Scientist: The target is a DUF2845 domain-containing protein from Geobacteraceae: MVRKHSLAGALLMISVVTTGHCADDRDSMRCNNYLISIGSTAGELLARCGEPASGSHREQVTIDGTRHYRTMITAEIEDWIYNFGPNQFQYQVTIKNGRVKKIQSLGYGY

The starting nanobody, numbered sequentially along its chain: EVQLVESGGGLVQAGGSLRLSCVASGITLSSWIMAWYRQPPGNERDWVATIVSKYTAYADSVKGRFTVSRDNAKNTLYLQMNSLEPEDTATYYCWDRGRRIWGQGTLVTVSS

Folding the sequences together gives this model.
Amino acid sequence: MVRKHSLAGALLMISVVTTGHCADDRDSMRCNNYLISIGSTAGELLARCGEPASGSHREQVTIDGTRHYRTMITAEIEDWIYNFGPNQFQYQVTIKNGRVKKIQSLGYGY
Amino acid sequence: EVQLVESGGGLVQAGGSLRLSCVASGITLSSWIMAWYRQPPGNERDWVATIVSKYTAYADSVKGRFTVSRDNAKNTLYLQMNSLEPEDTATYYCWDRGRRIWGQGTLVTVSS
């Protein structure tokens, strides 16, 4: 009887380790009969997968050059969230300069 | 409160061009995601084109002929329609996803 009370903590630790993804990098995202891959254009993503559920825009500024000369390089970054319903993962698609740069699976959708 | 008003529809011969406008009324700026849909007579509303930020996508049936754009200073979404075909005959609606509102529609009729 005492062993049952002490096992609850150990079971939780074992179960938690084996079950979860919060976010995971992917090479592609399936939209019906299409796969969106790293390098796909934002236009293709939009045409095949439709409107994202939400999104944001930001600029990334990179300073490049030597100690004698520096160049500012600006990249436009978009993060689009796709929701495919409660039985599929949500995805965050990161678009840099008009091309898919990163795809991450998130938790289940809604 | 924001309303969308489409204009620029009319009768045009096949091969012709039209430019549709969708003006947001009120003081609120346009949504980050906007689109054009069309409803042919007696049919369901079909997707035509979407603009998300500065990126655009088109239905296969209109790709290369239609161009969506917007002017945020004027709160206006545009649809440039070139090389029009009789199959493009429909009522065209603009859609503001962020506000979840439709415009009233503008009729485009393309004759042979």

Colleague: All the structures and binding outcomes here are computed predictions, not measurements.

Scientist: Take I33Y+S53V+K54S+R97Y, spread over the binder's three CDR loops. The starting design has no reliable pose, so the old residues have no known partners. How does predicted binding shift, if at all?

Colleague: It shifts downward. This variant has no reliable pose either, so contacts can't explain the drop, and no single edit can be blamed. The starting design stays.

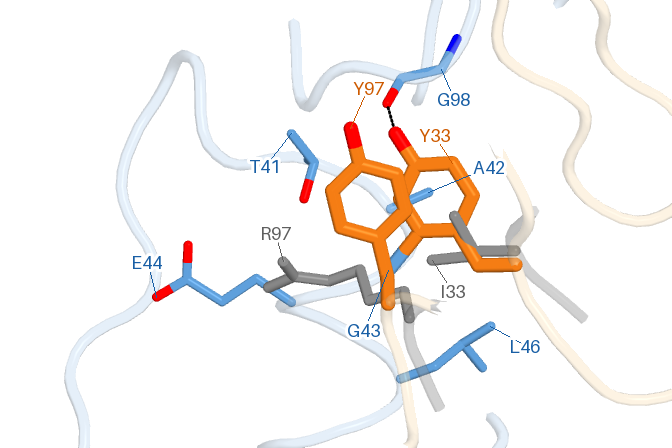
I33Y and R97Y near target Ala42, Gly43 and Leu46, with the old binder laid onto the new pose, old side chains in gray, new ones in orange and target residues in blue. In every panel, a dashed line is a polar contact in that particular model; only those that persist from model to model count as bonds in the text.

Scientist: Judge T56R, in CDR2, where the binder's Thr56 likewise has no known partner. Does predicted binding drop?

Colleague: No, it holds about steady. The longer, positively charged side chain leaves the pose just as uncertain, and the edit isn't kept.

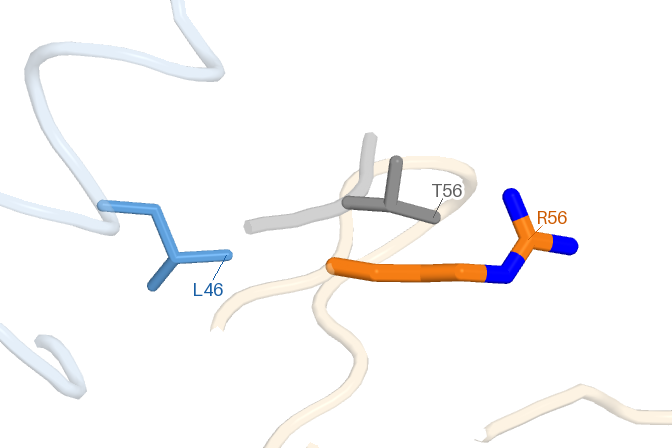
T56R beside target Leu46.

Scientist: R97I replaces the binder's Arg97 in CDR3, also without an established contact. Is predicted binding stronger or weaker?

Colleague: Weaker. The edit trades a charge for a branched hydrocarbon, but with neither design placed convincingly, the structures offer no reason. We keep the starting design.

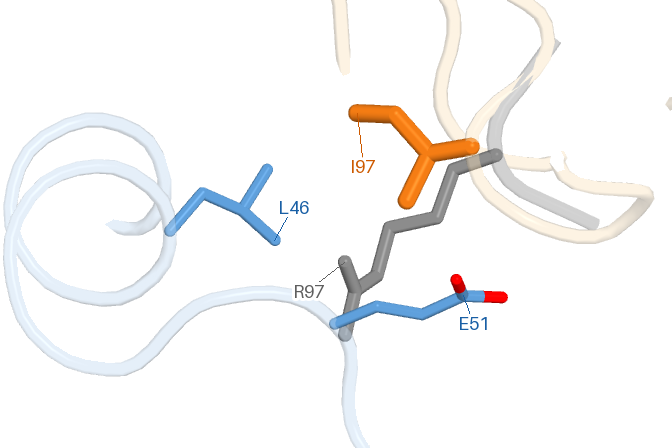
R97I near target Leu46 and Glu51, with the old binder laid onto the new pose.

Scientist: So if I introduce I33L in CDR1, where the binder's Ile33 has no defined contact, does predicted binding go down?

Colleague: No, it goes up. A credible pose appears, with Leu33 resting against the target's Glu51 and Pro52 in a loop. Leucine branches farther from the backbone than isoleucine, which may let it fit that loop better. This becomes the best design so far.

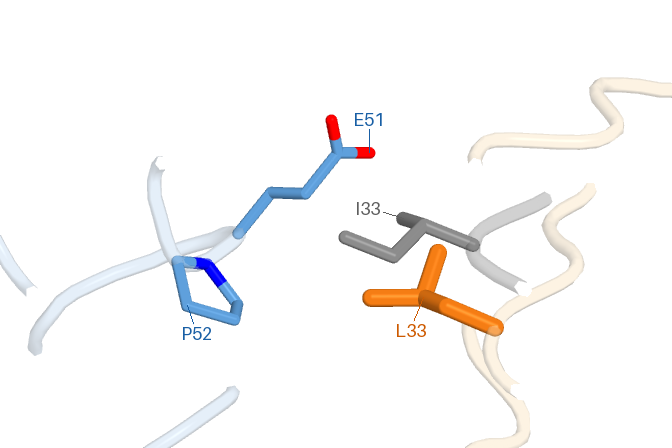
I33L with target Glu51 and Pro52.

Scientist: The binder's Thr50, in CDR2, lies against Leu46 on a target helix. Which way does T50F move modelled binding, if at all?

Colleague: Upward. Phe50 keeps the Leu46 contact and extends to the target's Gly50 and Glu51, while the binder's Tyr55 now meets target Trp80. The broad ring probably covers the surface between helix and loop more fully than threonine can. T50F is carried forward.

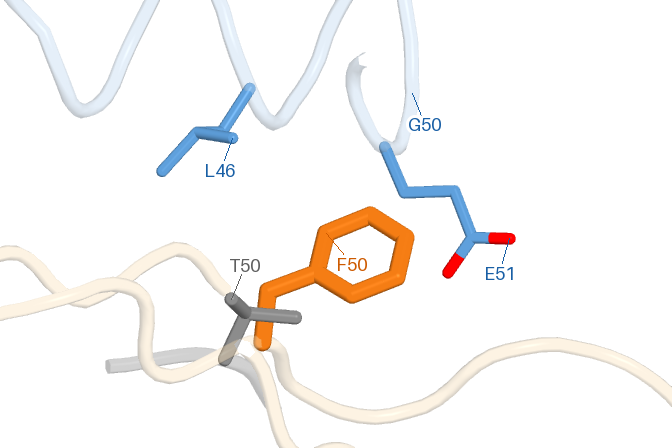
T50F with target Leu46, Gly50 and Glu51.

Scientist: Now judge S53H. The binder's Ser53, in CDR2, hydrogen-bonds to Glu78 on a target strand. Does predicted binding fall?

Colleague: No, it climbs. His53 preserves that bond and also lies against the target's His57 and Glu78, so its ring seems to add surface contact without sacrificing polarity. Elsewhere, binder Tyr37 gains a hydrogen bond to target Glu51, though binder Tyr55 leaves target Ile95 and binder Arg97 loses its bond to the target's Ala53 backbone. We keep S53H too.

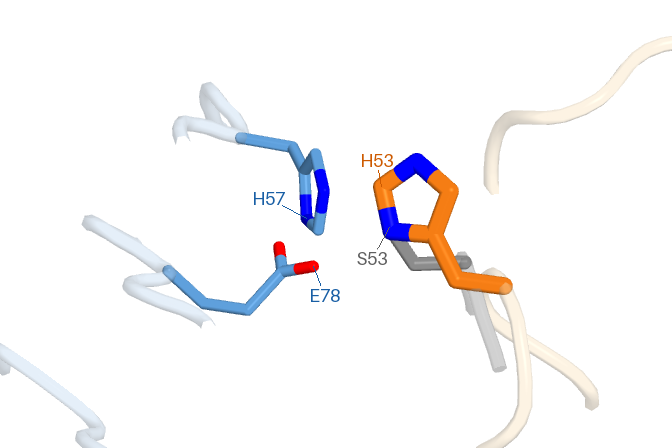
S53H with target His57 and Glu78.

Scientist: Consider S30N+S31D+L33R+A59R. The binder's Leu33 touches target Glu51, while its Ser30, Ser31 and Ala59 make no lasting contact. Is binding expected to be stronger or weaker?

Colleague: Stronger. Arg33 hydrogen-bonds to the target backbone at Pro52 and Ala53, and the other new residues still have no steady partner. Binder Val52 gains contact with target Pro52. Against that, the binder's Tyr37 loses its bond to target Glu51, and its Phe50 and Ala57 leave target Leu46 and Gly43, respectively. Arginine suits exposed backbone oxygens, but the edits arrive together, so it can't take the credit. All four enter the best design so far.

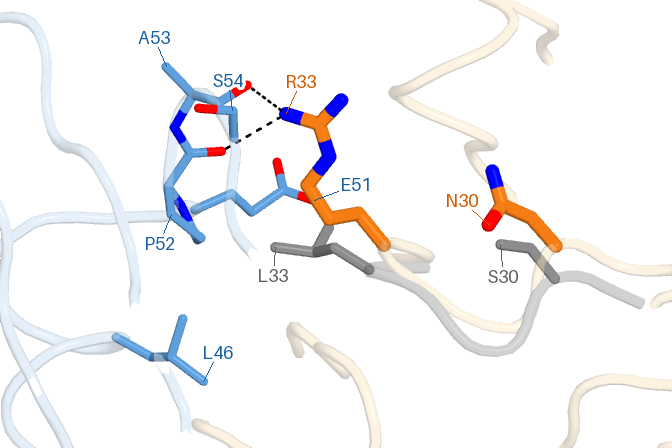
L33R and S30N, with target Glu51, Pro52, Ala53 and Ser54.

Scientist: If I introduce R33W, replacing the arginine that bonds to the target backbone at Pro52 and Ala53, does predicted binding go down?

Colleague: Yes, it drops sharply. Trp33 lies against the target's Leu46, Glu51 and Pro52, but the backbone bonds vanish. Binder Phe50 also loses target Glu51, and binder Val52 loses target Pro52. The bulky, rigid ring probably crowds its neighbours off the loop. Arg33 stays.

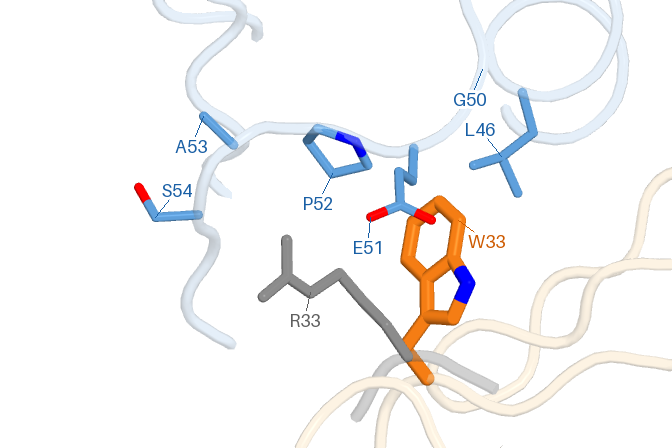
R33W with target Leu46, Glu51, Pro52 and Ala53.

Scientist: The binder's Tyr55, in CDR2, nestles against the target's Ala42, Glu78, Trp80 and Gly98, and hydrogen-bonds to the Gly98 backbone. How does predicted binding shift with Y55G, if it does?

Colleague: It shifts far downward. Gly55 holds no steady contact, and the pose moves. Binder Phe50 now meets the target helix at Gly43, Leu46 and Ala47, while binder Trp32 leaves target Gly55 and binder Arg33 loses its backbone bonds. Tyrosine likely anchors the pose with its ring and hydrogen bond, and glycine has no side chain to supply either. The edit is discarded.

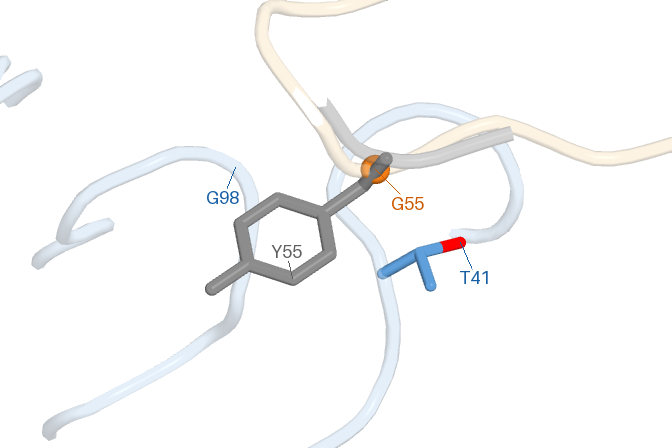
Y55G near target Thr41 and Gly98, with the old binder laid onto the new pose.

Scientist: Judge V52I+H53S+K54S+R100K. In the binder, Val52 touches target Leu46, Pro52 and Trp80, His53 touches target His57 and bonds to Glu78, and Lys54 rests on target Glu76. Its Arg100 has no regular partner. Does modelled binding drop?

Colleague: Yes, steeply, and no reliable pose remains. Undoing the helpful S53H may contribute, as may squeezing isoleucine into valine's space or removing a positive charge beside a glutamate. This variant can't separate those possibilities, and none of its edits is kept.

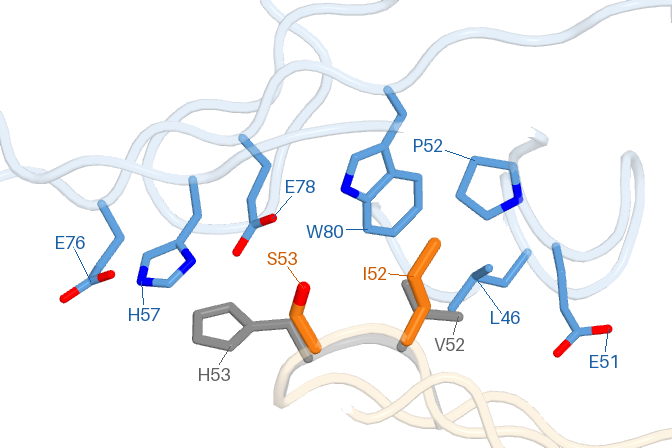
V52I and H53S near target Pro52, His57, Glu78 and Trp80, with the variant laid onto the earlier design's pose.

Scientist: What about M34F+F50L+Y55K+T56R? The binder's Met34 grazes target Glu51, its Phe50 leans on that same residue, and its Thr56 brushes target Gly43 and Leu46. Its Tyr55 sits among target Ala42, Glu78, Trp80 and Gly98. Stronger or weaker, by prediction?

Colleague: Much weaker, with no trustworthy pose. Removing the aromatic rings at binder positions 50 and 55 is a plausible cause, given T50F and Y55G, but the other edits could matter too. The best design so far is unchanged.

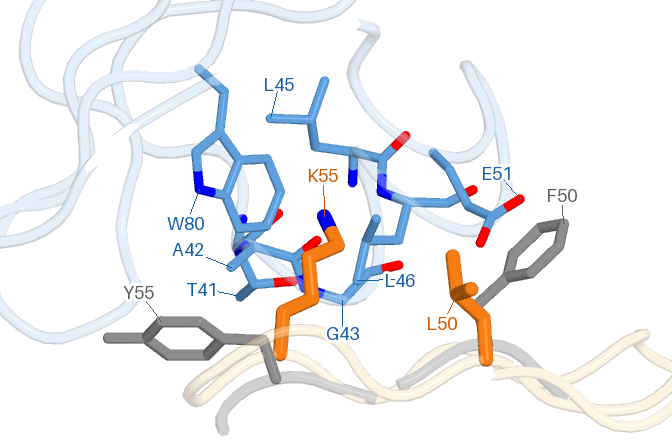
Y55K and F50L near target Ala42, Leu46, Glu51 and Trp80, with the variant laid onto the earlier design's pose.

Scientist: Suppose I introduce R33H+Y55R+A57P+W95F. The binder's Arg33 and Tyr55 have the contacts we described, including their bonds to the target backbone. Its Ala57 sits on target Leu46 and Ala47, and its Trp95 just reaches target Glu51. Does predicted binding go down?

Colleague: Yes, a long way, and the binder has no convincing placement. Arginine may be a poor substitute for the tyrosine ring, and proline could distort CDR2 where it meets the target helix. Neither idea is tested alone here, and the whole set is dropped.

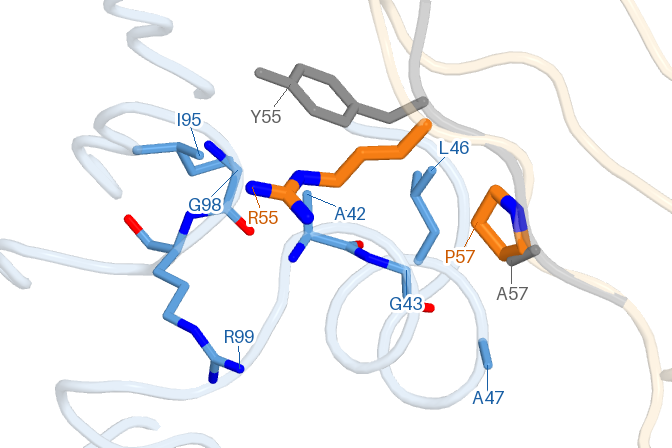
Y55R and A57P near target Ala42, Leu46, Ala47 and Gly98, with the variant laid onto the earlier design's pose.

Scientist: With F50Q alone, replacing the binder ring that rests on target Glu51, does predicted binding shift, and which way?

Colleague: It shifts sharply downward, and the pose becomes unreliable. A polar amide might look like a good partner for glutamate, but this spot apparently wants a broad nonpolar surface. Phe50 stays.

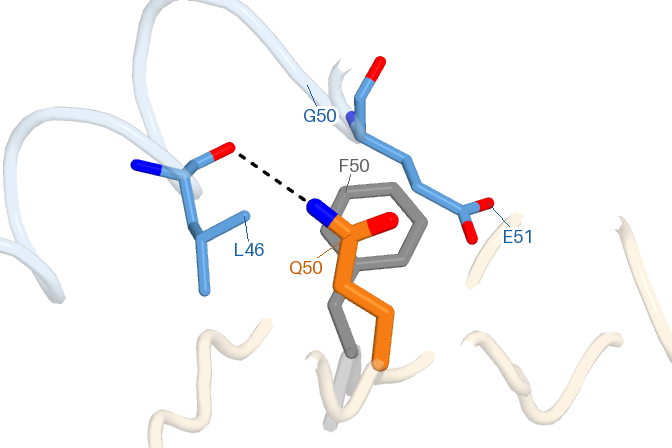
F50Q with target Leu46, Gly50 and Glu51.

Scientist: Judge F50M, starting from that same contact with target Glu51. Does computed binding drop?

Colleague: Yes, it drops, though less than with glutamine. Met50 lies against the target's Gly50 and Glu51. Its nonpolar chain probably does part of phenylalanine's job, but lacks the flat, rigid face. It isn't kept.

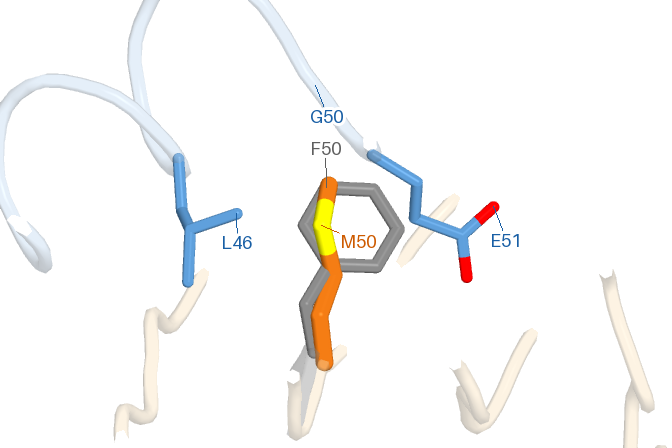
F50M with target Leu46, Gly50 and Glu51.

Scientist: F50G removes the side chain leaning on target Glu51 altogether. Is predicted binding stronger or weaker?

Colleague: Far weaker. Binder Gly50 only skims the target's Leu46 and Glu51. Binder Arg33 gains contact with target Pro52, and binder Trp47 hydrogen-bonds to target Glu51, but these don't seem to make up for the space the ring leaves empty. We retain Phe50.

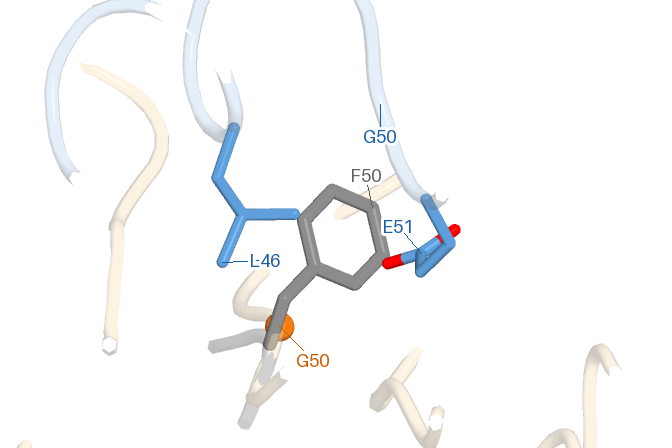
F50G with target Leu46, Gly50 and Glu51.

Scientist: So if I introduce R33S, replacing the binder's link to the target backbone at Pro52 and Ala53, does predicted binding go down?

Colleague: No, it holds about steady. Ser33 hydrogen-bonds to target Glu51, as does binder Trp95, and binder Arg97 now bonds to the target's Pro52 backbone. A small polar residue seems to leave room for other bonds to the same loop, so arginine's own aren't essential. With no clear gain, Arg33 remains.

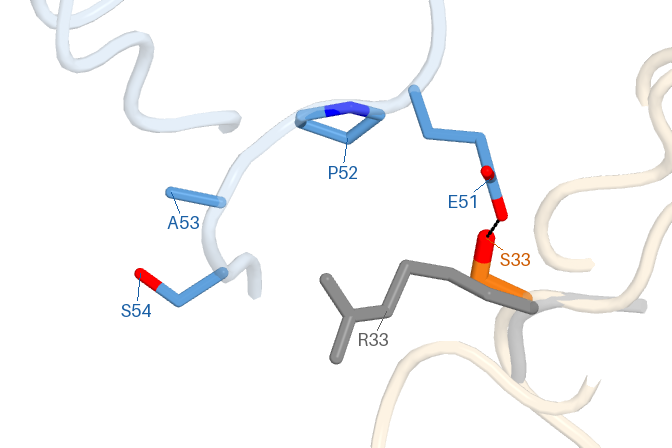
R33S with target Glu51, Pro52, Ala53 and Ser54.

Scientist: Which design is best overall?

Colleague: The one with S30N+S31D+I33R+T50F+S53H+A59R relative to the start. It is predicted to bind far better than the starting design, though confidence in its interface is only moderate.

Its sequence is: EVQLVESGGGLVQAGGSLRLSCVASGITLNDWRMAWYRQPPGNERDWVAFIVHKYTAYRDSVKGRFTVSRDNAKNTLYLQMNSLEPEDTATYYCWDRGRRIWGQGTLVTVSS

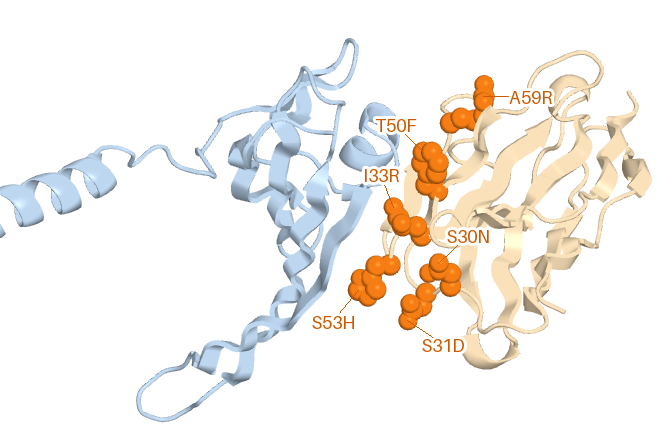
The whole final complex, with the target in pale blue, the binder in pale orange and side chains that differ from the start as orange spheres.

Scientist: What does this target want from a binder?

Colleague: The predictions favor an interface carried mainly by CDR2. They favor tyrosine at binder position 55, against target Trp80 and bonded to the Gly98 backbone, and phenylalanine at 50, against target Glu51. Binder position 53 does better with histidine than serine, adding contact while still bonding to target Glu78. In CDR1, position 33 accepts arginine or serine, each hydrogen-bonding around target Glu51 to Ala53.

Other modelled contacts lack a test of their own in this pose. The binder's Trp32, Trp47, Val52 and Ala57 provide packing, its Lys54 rests on target Glu76, and its Asp60 and Arg97 form salt bridges with target Arg48 and Glu51, respectively.

The predictions argue against tryptophan at binder position 33, against glycine, glutamine or, less severely, methionine at 50, and against stripping away the ring at 55.